Editing a nanobody against a tRNA-binding domain-containing protein

Our target was a tRNA-binding domain-containing protein from Candidatus Doudnabacteria.

Target sequence: MKFYIKWLKGFAGWTQPLPSGKGGDLRGRSSQNSALAPVMGDFPNVFVGEVLRVDKHPNADRLRLVAVSLGDRLVEPIVCGAFNFDVGDLVVLALPGAQIVRNIHTAEHEPFVLKKATIRGIESQGMICAAFELGAGSLTDKPEIVVVTKPVSPGAQFSSKMLE

Starting nanobody, numbered sequentially along the chain: QVQLQESGGGLEQPGGSLRLSCATSGVIISTYVTGWYRQAPGKQRELVATFGRGGFKYYADFVEGRFTISRDNAKNTVYLQMNGLRPEDTAVYYCHAKRRSSGSGGRLDYWGQGTQVTVSS

The two are predicted to dock like this:
Amino acid sequence: MKFYIKWLKGFAGWTQPLPSGKGGDLRGRSSQNSALAPVMGDFPNVFVGEVLRVDKHPNADRLRLVAVSLGDRLVEPIVCGAFNFDVGDLVVLALPGAQIVRNIHTAEHEPFVLKKATIRGIESQGMICAAFELGAGSLTDKPEIVVVTKPVSPGAQFSSKMLE
Amino acid sequence: QVQLQESGGGLEQPGGSLRLSCATSGVIISTYVTGWYRQAPGKQRELVATFGRGGFKYYADFVEGRFTISRDNAKNTVYLQMNGLRPEDTAVYYCHAKRRSSGSGGRLDYWGQGTQVTVSS
């Protein structure tokens, strides 16, 4: 069984396509702007957060439960299958309602709107993003998320400049 | 040389209080995510509390409002105030400081030696 298929099957709902009628603005500028995000340069409901706790998922050895601070609030649990980060790292956290630029788990890589998902019996309160899902970089052969290395405060709304 | 040194453990009665201190040297503790872990005999080490670099405090569910983590940046020291102690709080308590090092290589991950807390029944 493919690991990423279990991620998608755990969602409480299906992804919705982004309104691609505005794609002309994005496509007309994406090749010169590192193409990480929509033309407006913002990611609604996507924030930089600080990892405060990481535990094993009680029902899956390849999953972890993560608590992420957005400075004034804590988001937990977040189910994540990547292991390239730990307590003290800054990550990119998408909350329900966020528009995800590229679906890493499908062949078409269509945009979608994030919803809460139950994964192996735990309702995940958000998604820690891979660079591919933010419109950056190439699809990798291993599950890895973005670790933000610039000095960004927890709770800042994510922008593609934070990855440059 | 980085050092984390815990103190303030000891023997206490149920309902009593202890204040653990973690004096640090060789780091600027405010640039780390810091915390307290505990390990009872025969059990896995478990998180008690985390103090985020921005000051956000996280507590494990079993703390139930009884413990308070704090940080004094001027003294480069992290504290755990433990109130309402119970026999199940008996463990070695470890101070922990962690951050990603600059560059691609690694993490700065430091542990203290531990301090024993014993709550007699």

Every structure here, and every gain, loss or tie in binding, was computed rather than measured.

The first mutant, G52R/R53E, appeared detrimental to predicted binding. In the starting design, our incumbent, R53 of CDR2 formed a salt bridge and a backbone hydrogen bond with target E50, while the binder's G52 just grazed target E50 and L52. The mutant could not be placed reliably. A glutamate facing E50 plausibly brought repulsion, though the bulky arginine may have shared the blame.

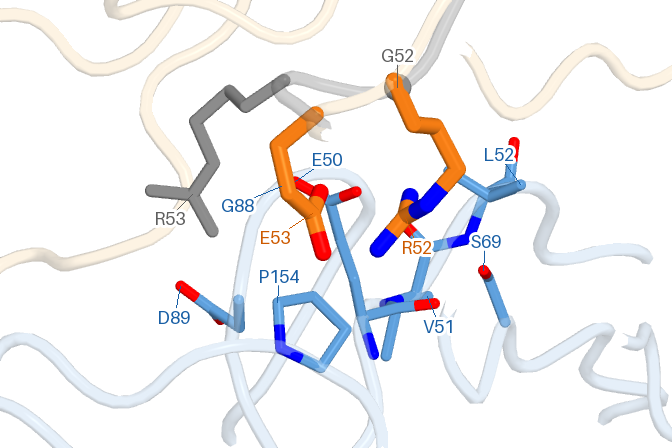
G52R/R53E near target E50, L52 and G88, with old side chains gray, new ones orange and target residues blue. The close-ups each come from a single predicted structure, whose polar contacts are dashed; a bond that most other predictions lack is treated as absent in the text.

When T50K/G52Y/R100Y was introduced, the modelled complex was weaker. The binder's T50 had rested on target L52 and hydrogen-bonded to its backbone, and R100, in CDR3, had paired with target D89. No dependable pose emerged. Losing that charge pair was one possible cost, but the three edits could not be separated.

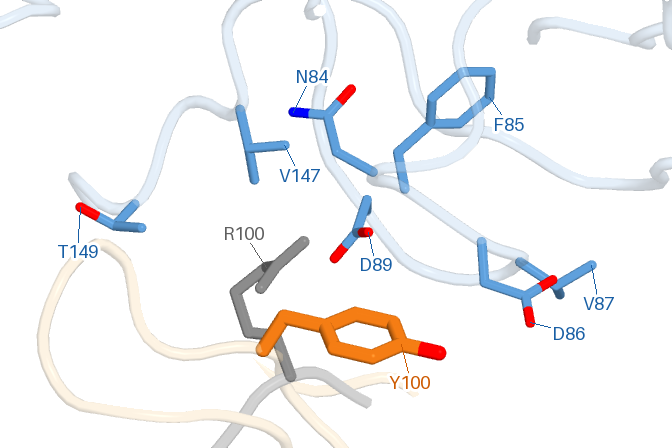
R100Y beside target D86, D89 and V147.

G52L/Y58R seemed to diminish predicted affinity. Y58, in CDR2, had lain against target L52, R53, L74 and E76, hydrogen-bonding to R53 and E76. Arginine may have been a poor substitute for that ring, or leucine may have crowded the former glycine site; the model was too uncertain to say.

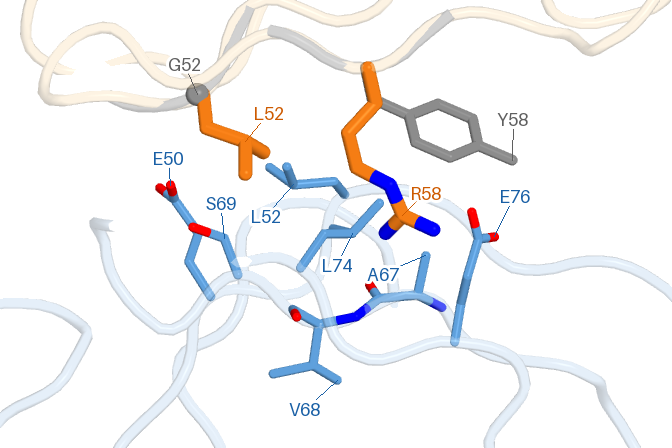
G52L/Y58R with target E50, L52, L74 and E76.

Under F56I, the computed affinity moved downward. This CDR2 phenylalanine had covered target L52, S69, R73 and L74, and with isoleucine the binder found no convincing position. Both side chains are hydrophobic, so this single edit suggested that the reach or flat face of the ring mattered.

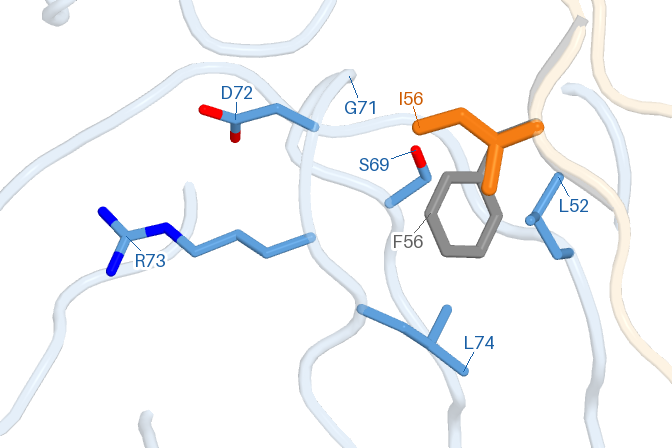
F56I among target L52, S69, R73 and L74.

Mutant K98S behaved as an improved binder in the prediction and became the incumbent. K98, in CDR3, had contacted target D86 and V87, with a salt bridge to D86, whereas serine merely brushed V87. Why would giving up a salt bridge help? Perhaps the small residue left its neighbours room: binder R100 now leaned on target D86, and binder R107 hydrogen-bonded to the backbone of target V54. That apparently outweighed the binder's losses, including T50's hydrogen bond and some of V33's packing.

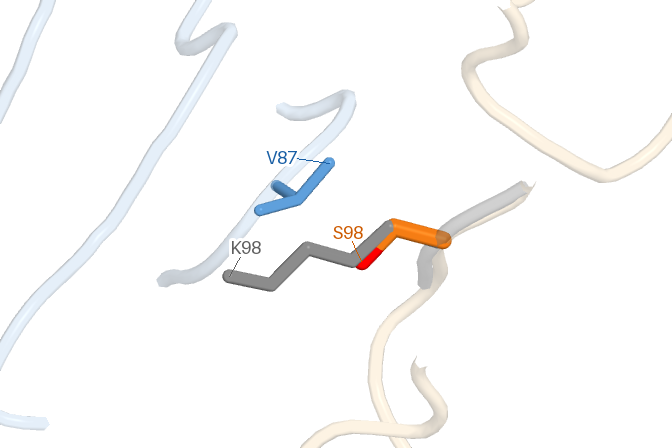
K98S next to target V87.

For the modelled complex, R53K/K57L was a roughly affinity-neutral change, and the incumbent stayed. Lysine at binder position 53 kept the backbone hydrogen bond to target E50 and the contact with G88, but lacked the salt bridge that arginine now made to target D89. Either residue at binder position 57 only skimmed target G71. That salt bridge therefore looked dispensable.

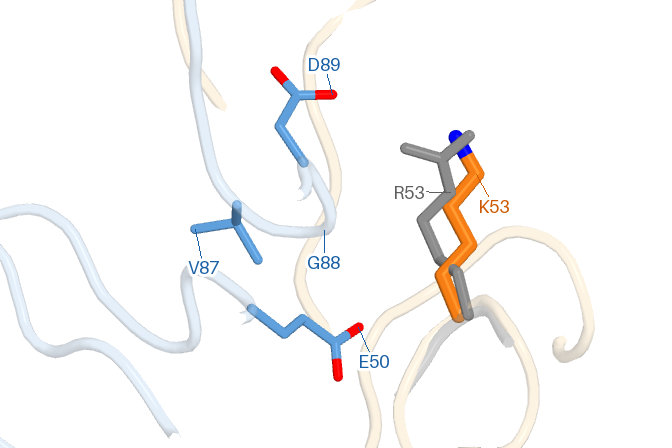
R53K with target E50, G88 and D89.

Y58P/R100L/G105R appeared severely detrimental to predicted binding. Binder Y58 had been lying on target L52, R73 and L74, and binder R100 had engaged target N84, D86 and D89; G105, in CDR3, had no regular partner. With no trustworthy pose, the likely suspects were the lost ring, the lost charge pair and proline's constraint on the backbone.

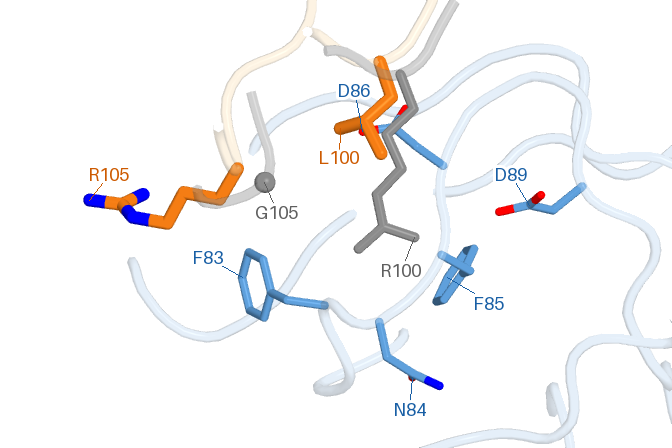
R100L/G105R near target N84, D86 and D89.

When S98Y was introduced, the computed complex was much weaker. A serine that scarcely reached target V87 became a large aromatic residue, and the binder's placement turned uncertain. Since serine had outperformed both lysine and tyrosine, the simplest reading was that space beside target D86 and V87 was limited.

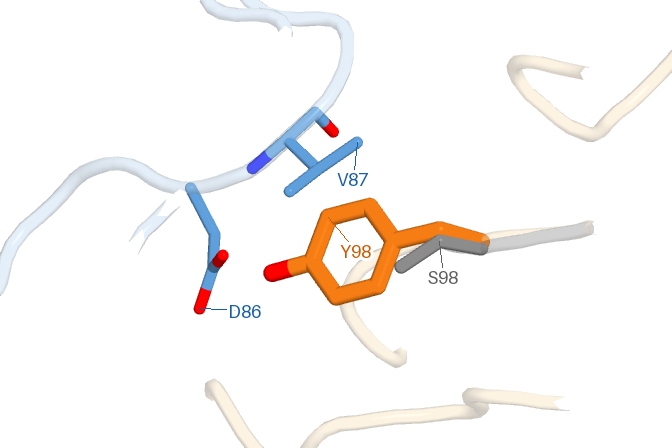
S98Y beside target D86 and V87.

T50W/R53K/R107F seemed to diminish predicted affinity sharply, leaving no reliable pose. Binder T50 had touched target L52, while binder R107 had lain along target D86 and V87 and bonded to the backbone of V54. R53K had been tolerated earlier, so suspicion fell on tryptophan's bulk or on phenylalanine's lack of side-chain hydrogen bond donors.

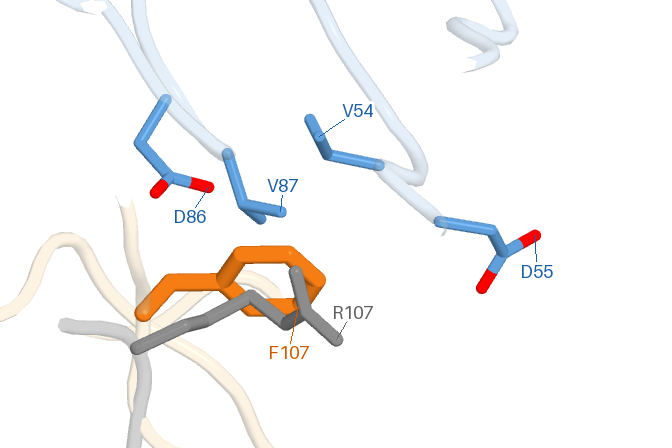
R107F with target V54, D86 and V87.

Under G52Y/F56Y, the predicted affinity moved far upward, and both edits joined K98S in the incumbent. Where glycine had hardly met target E50, Y52 pressed against target E50 and L52 and hydrogen-bonded to the L52 backbone. The pose shifted, and the ring at binder position 56 moved from target S153 and P154 to L52. Binder R107 traded its hydrogen bond to the backbone of target V54 for one to V87. Filling the space beside L52 plausibly helped, although neither edit was tested alone.

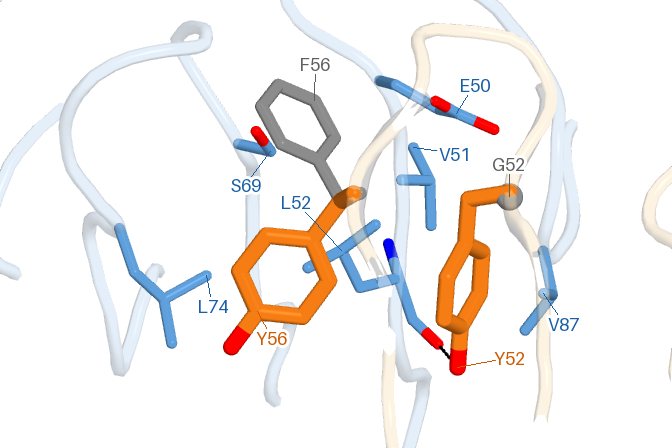
G52Y/F56Y around target E50, V51 and L52.

Mutant V33R/Y58W behaved as a badly compromised binder in the calculation. V33, in CDR1, had made a hydrophobic contact with target V87, while binder Y58 had no lasting contact in this incumbent. The new contacts could not be established. A long, charged arginine may have fitted poorly against V87, but tryptophan could also have contributed.

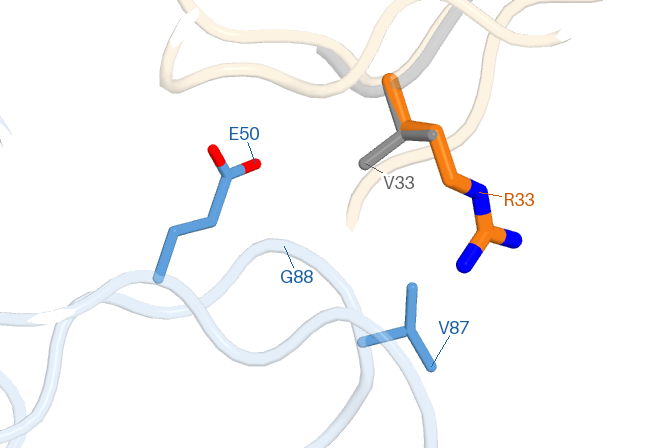
V33R near target E50, V87 and G88.

For the modelled complex, Y52G/R100Y was a strongly affinity-reducing change. Glycine surrendered the tyrosine's hold on target E50 and L52. Binder Y100 lay against target D89, V147 and T149, but a neutral ring could not keep the salt bridge to D89. As the pose shifted, binder R107 lost its salt bridge to target D86, and binder G54 its backbone hydrogen bond to target E50, so both CDR2 and CDR3 seemed to suffer.

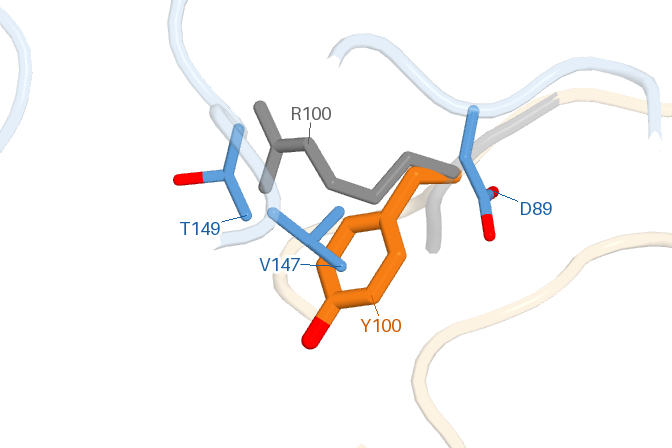
R100Y with target D89, V147 and T149.

T50A/Y52G/Y58W appeared highly detrimental to predicted binding. Yet the shifted pose offered new contacts: binder A50 met target L52, and binder W58 covered target L52, R73 and L74. Against those stood the loss of the binder's Y52 contacts and, again, of G54's hydrogen bond to target E50. Extra hydrophobic contact apparently could not make up for a looser grip around E50.

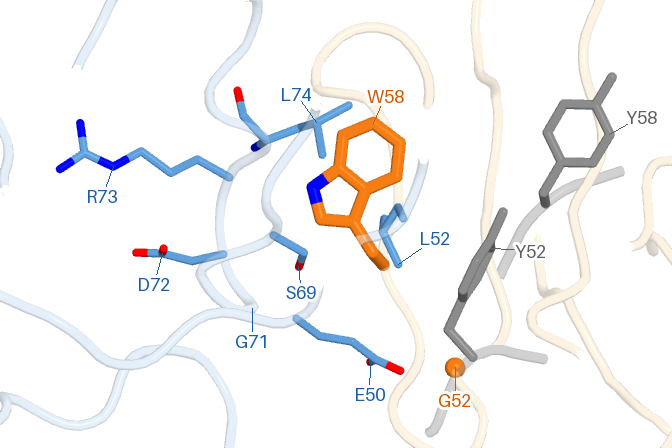
Y52G/Y58W with target E50, L52, R73 and L74.

When R107F was introduced alone, the predicted complex was far weaker and its geometry uncertain. This CDR3 arginine had formed a salt bridge with target D86 and a hydrogen bond to the backbone of target V87. A phenyl ring can supply neither, which argued for a positive, hydrogen-bonding side chain at this acidic loop.

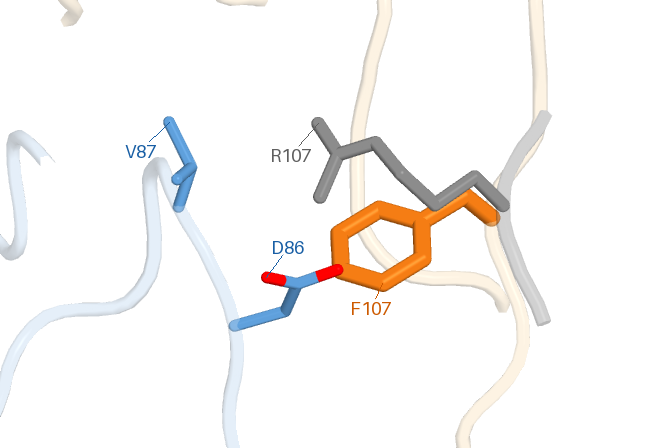
R107F beside target D86 and V87.

R100Q seemed to diminish computed affinity greatly. Binder R100 had stretched across target F85, D86 and D89, forming a salt bridge with D89; glutamine yielded no credible pose. Glutamine can still donate hydrogen bonds, but it is shorter and uncharged, so polarity alone was probably not enough.

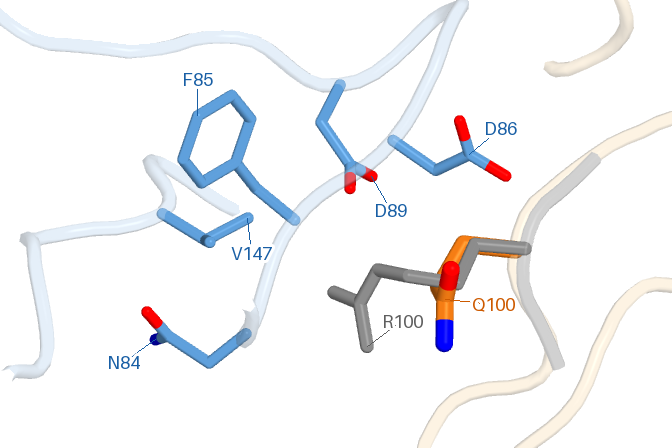
R100Q near target F85, D86 and D89.

Under Y52M/R53K/Y56N, the expected affinity moved steeply downward. Both binder tyrosines had rested on target L52, and binder R53 had held target E50 and G88. The mutant had no well-defined placement. Given the earlier tolerance of R53K, removing both rings at once was the likelier cause.

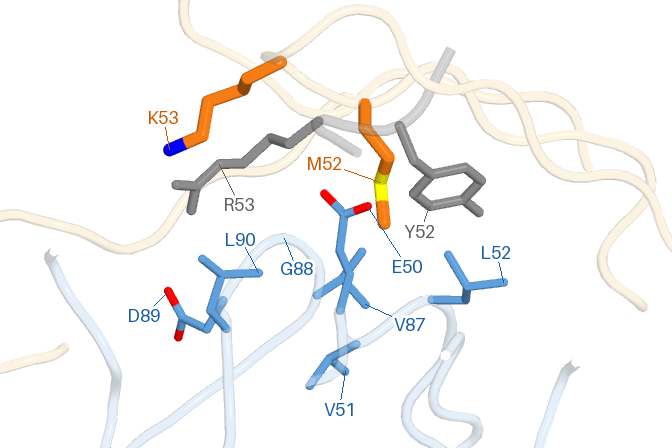
Y52M/R53K with target E50, L52 and G88.

Mutant Y52S/G54N/Y56F behaved as an improved binder in the model and became the incumbent. Binder S52 hydrogen-bonded to target E50, and N54 kept glycine's backbone bond to that glutamate while adding a side-chain bond to it and a contact with target P154. In the shifted pose, the restored F56 lay on target G71 and P154, and binder V33 and Y58 took over the packing on target L52. Small polar groups surrounding E50 plausibly more than repaid the loss of Y52, though the credit belonged to the three edits together.

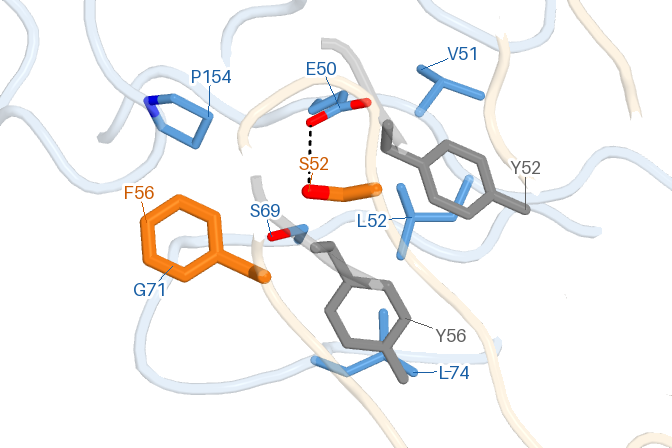
Y52S/Y56F with target E50, L52, G71 and P154.

For the computed complex, R53S/F56V/G106D was a heavily affinity-reducing change, with no secure pose. Binder R53 had lain against target E50 and G88, and binder F56 against target G71 and P154; both replacements were much shorter. G106D also put a negative charge where CDR3 had grazed target D86. Lost packing, repulsion or both could have been responsible.

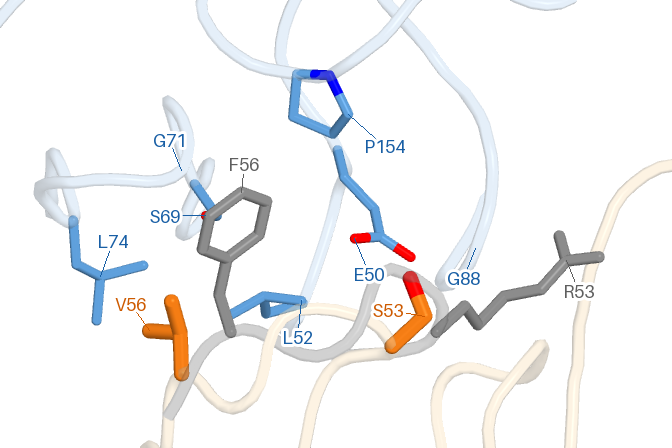
R53S/F56V near target E50, G71, G88 and P154.

The best design overall thus carried G52S/G54N/K98S. It was predicted to bind far better than the starting nanobody, and its interface was modelled with confidence.

Final sequence: QVQLQESGGGLEQPGGSLRLSCATSGVIISTYVTGWYRQAPGKQRELVATFSRNGFKYYADFVEGRFTISRDNAKNTVYLQMNGLRPEDTAVYYCHASRRSSGSGGRLDYWGQGTQVTVSS

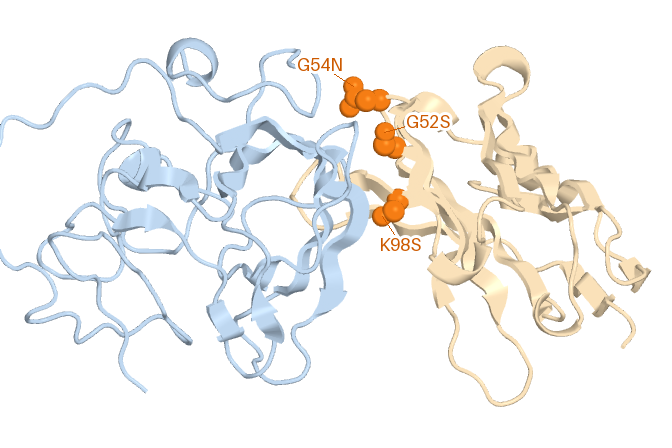
The whole final complex, with the target pale blue, the binder pale orange and the G52S/G54N/K98S side chains as orange spheres.

So what did this target want from a binder? In CDR3, the predictions favored arginines at 100 and 107, which paired with target D89 and D86 and hydrogen-bonded to nearby backbone. A single uncharged replacement at either was very costly. Yet positive charge did not help everywhere: at binder position 98, a small serine did better than lysine.

In CDR2, the predictions favored hydrogen bond donors around target E50, supplied by S52, N54 and the backbone of R53, where lysine also seemed tolerable. Tyrosines at 52 and 56 offered another, less favored arrangement. The best model had aromatic rings at binder positions 56 and 58, the first on target G71 and P154, the second on target L52, S69, R73 and L74. The binder's compact V33 and T50 completed the cover of target L52.

The clearest things to avoid, by these predictions, were removing the charge at binder position 100 or 107, adding bulk at 98 and trading the ring at 56 for a branched aliphatic side chain. Less certainly, since the edits came in combinations, the models also disfavored large residues at 33 and 50, a return to glycine at 52, and acidic side chains facing the target's E50 or D86.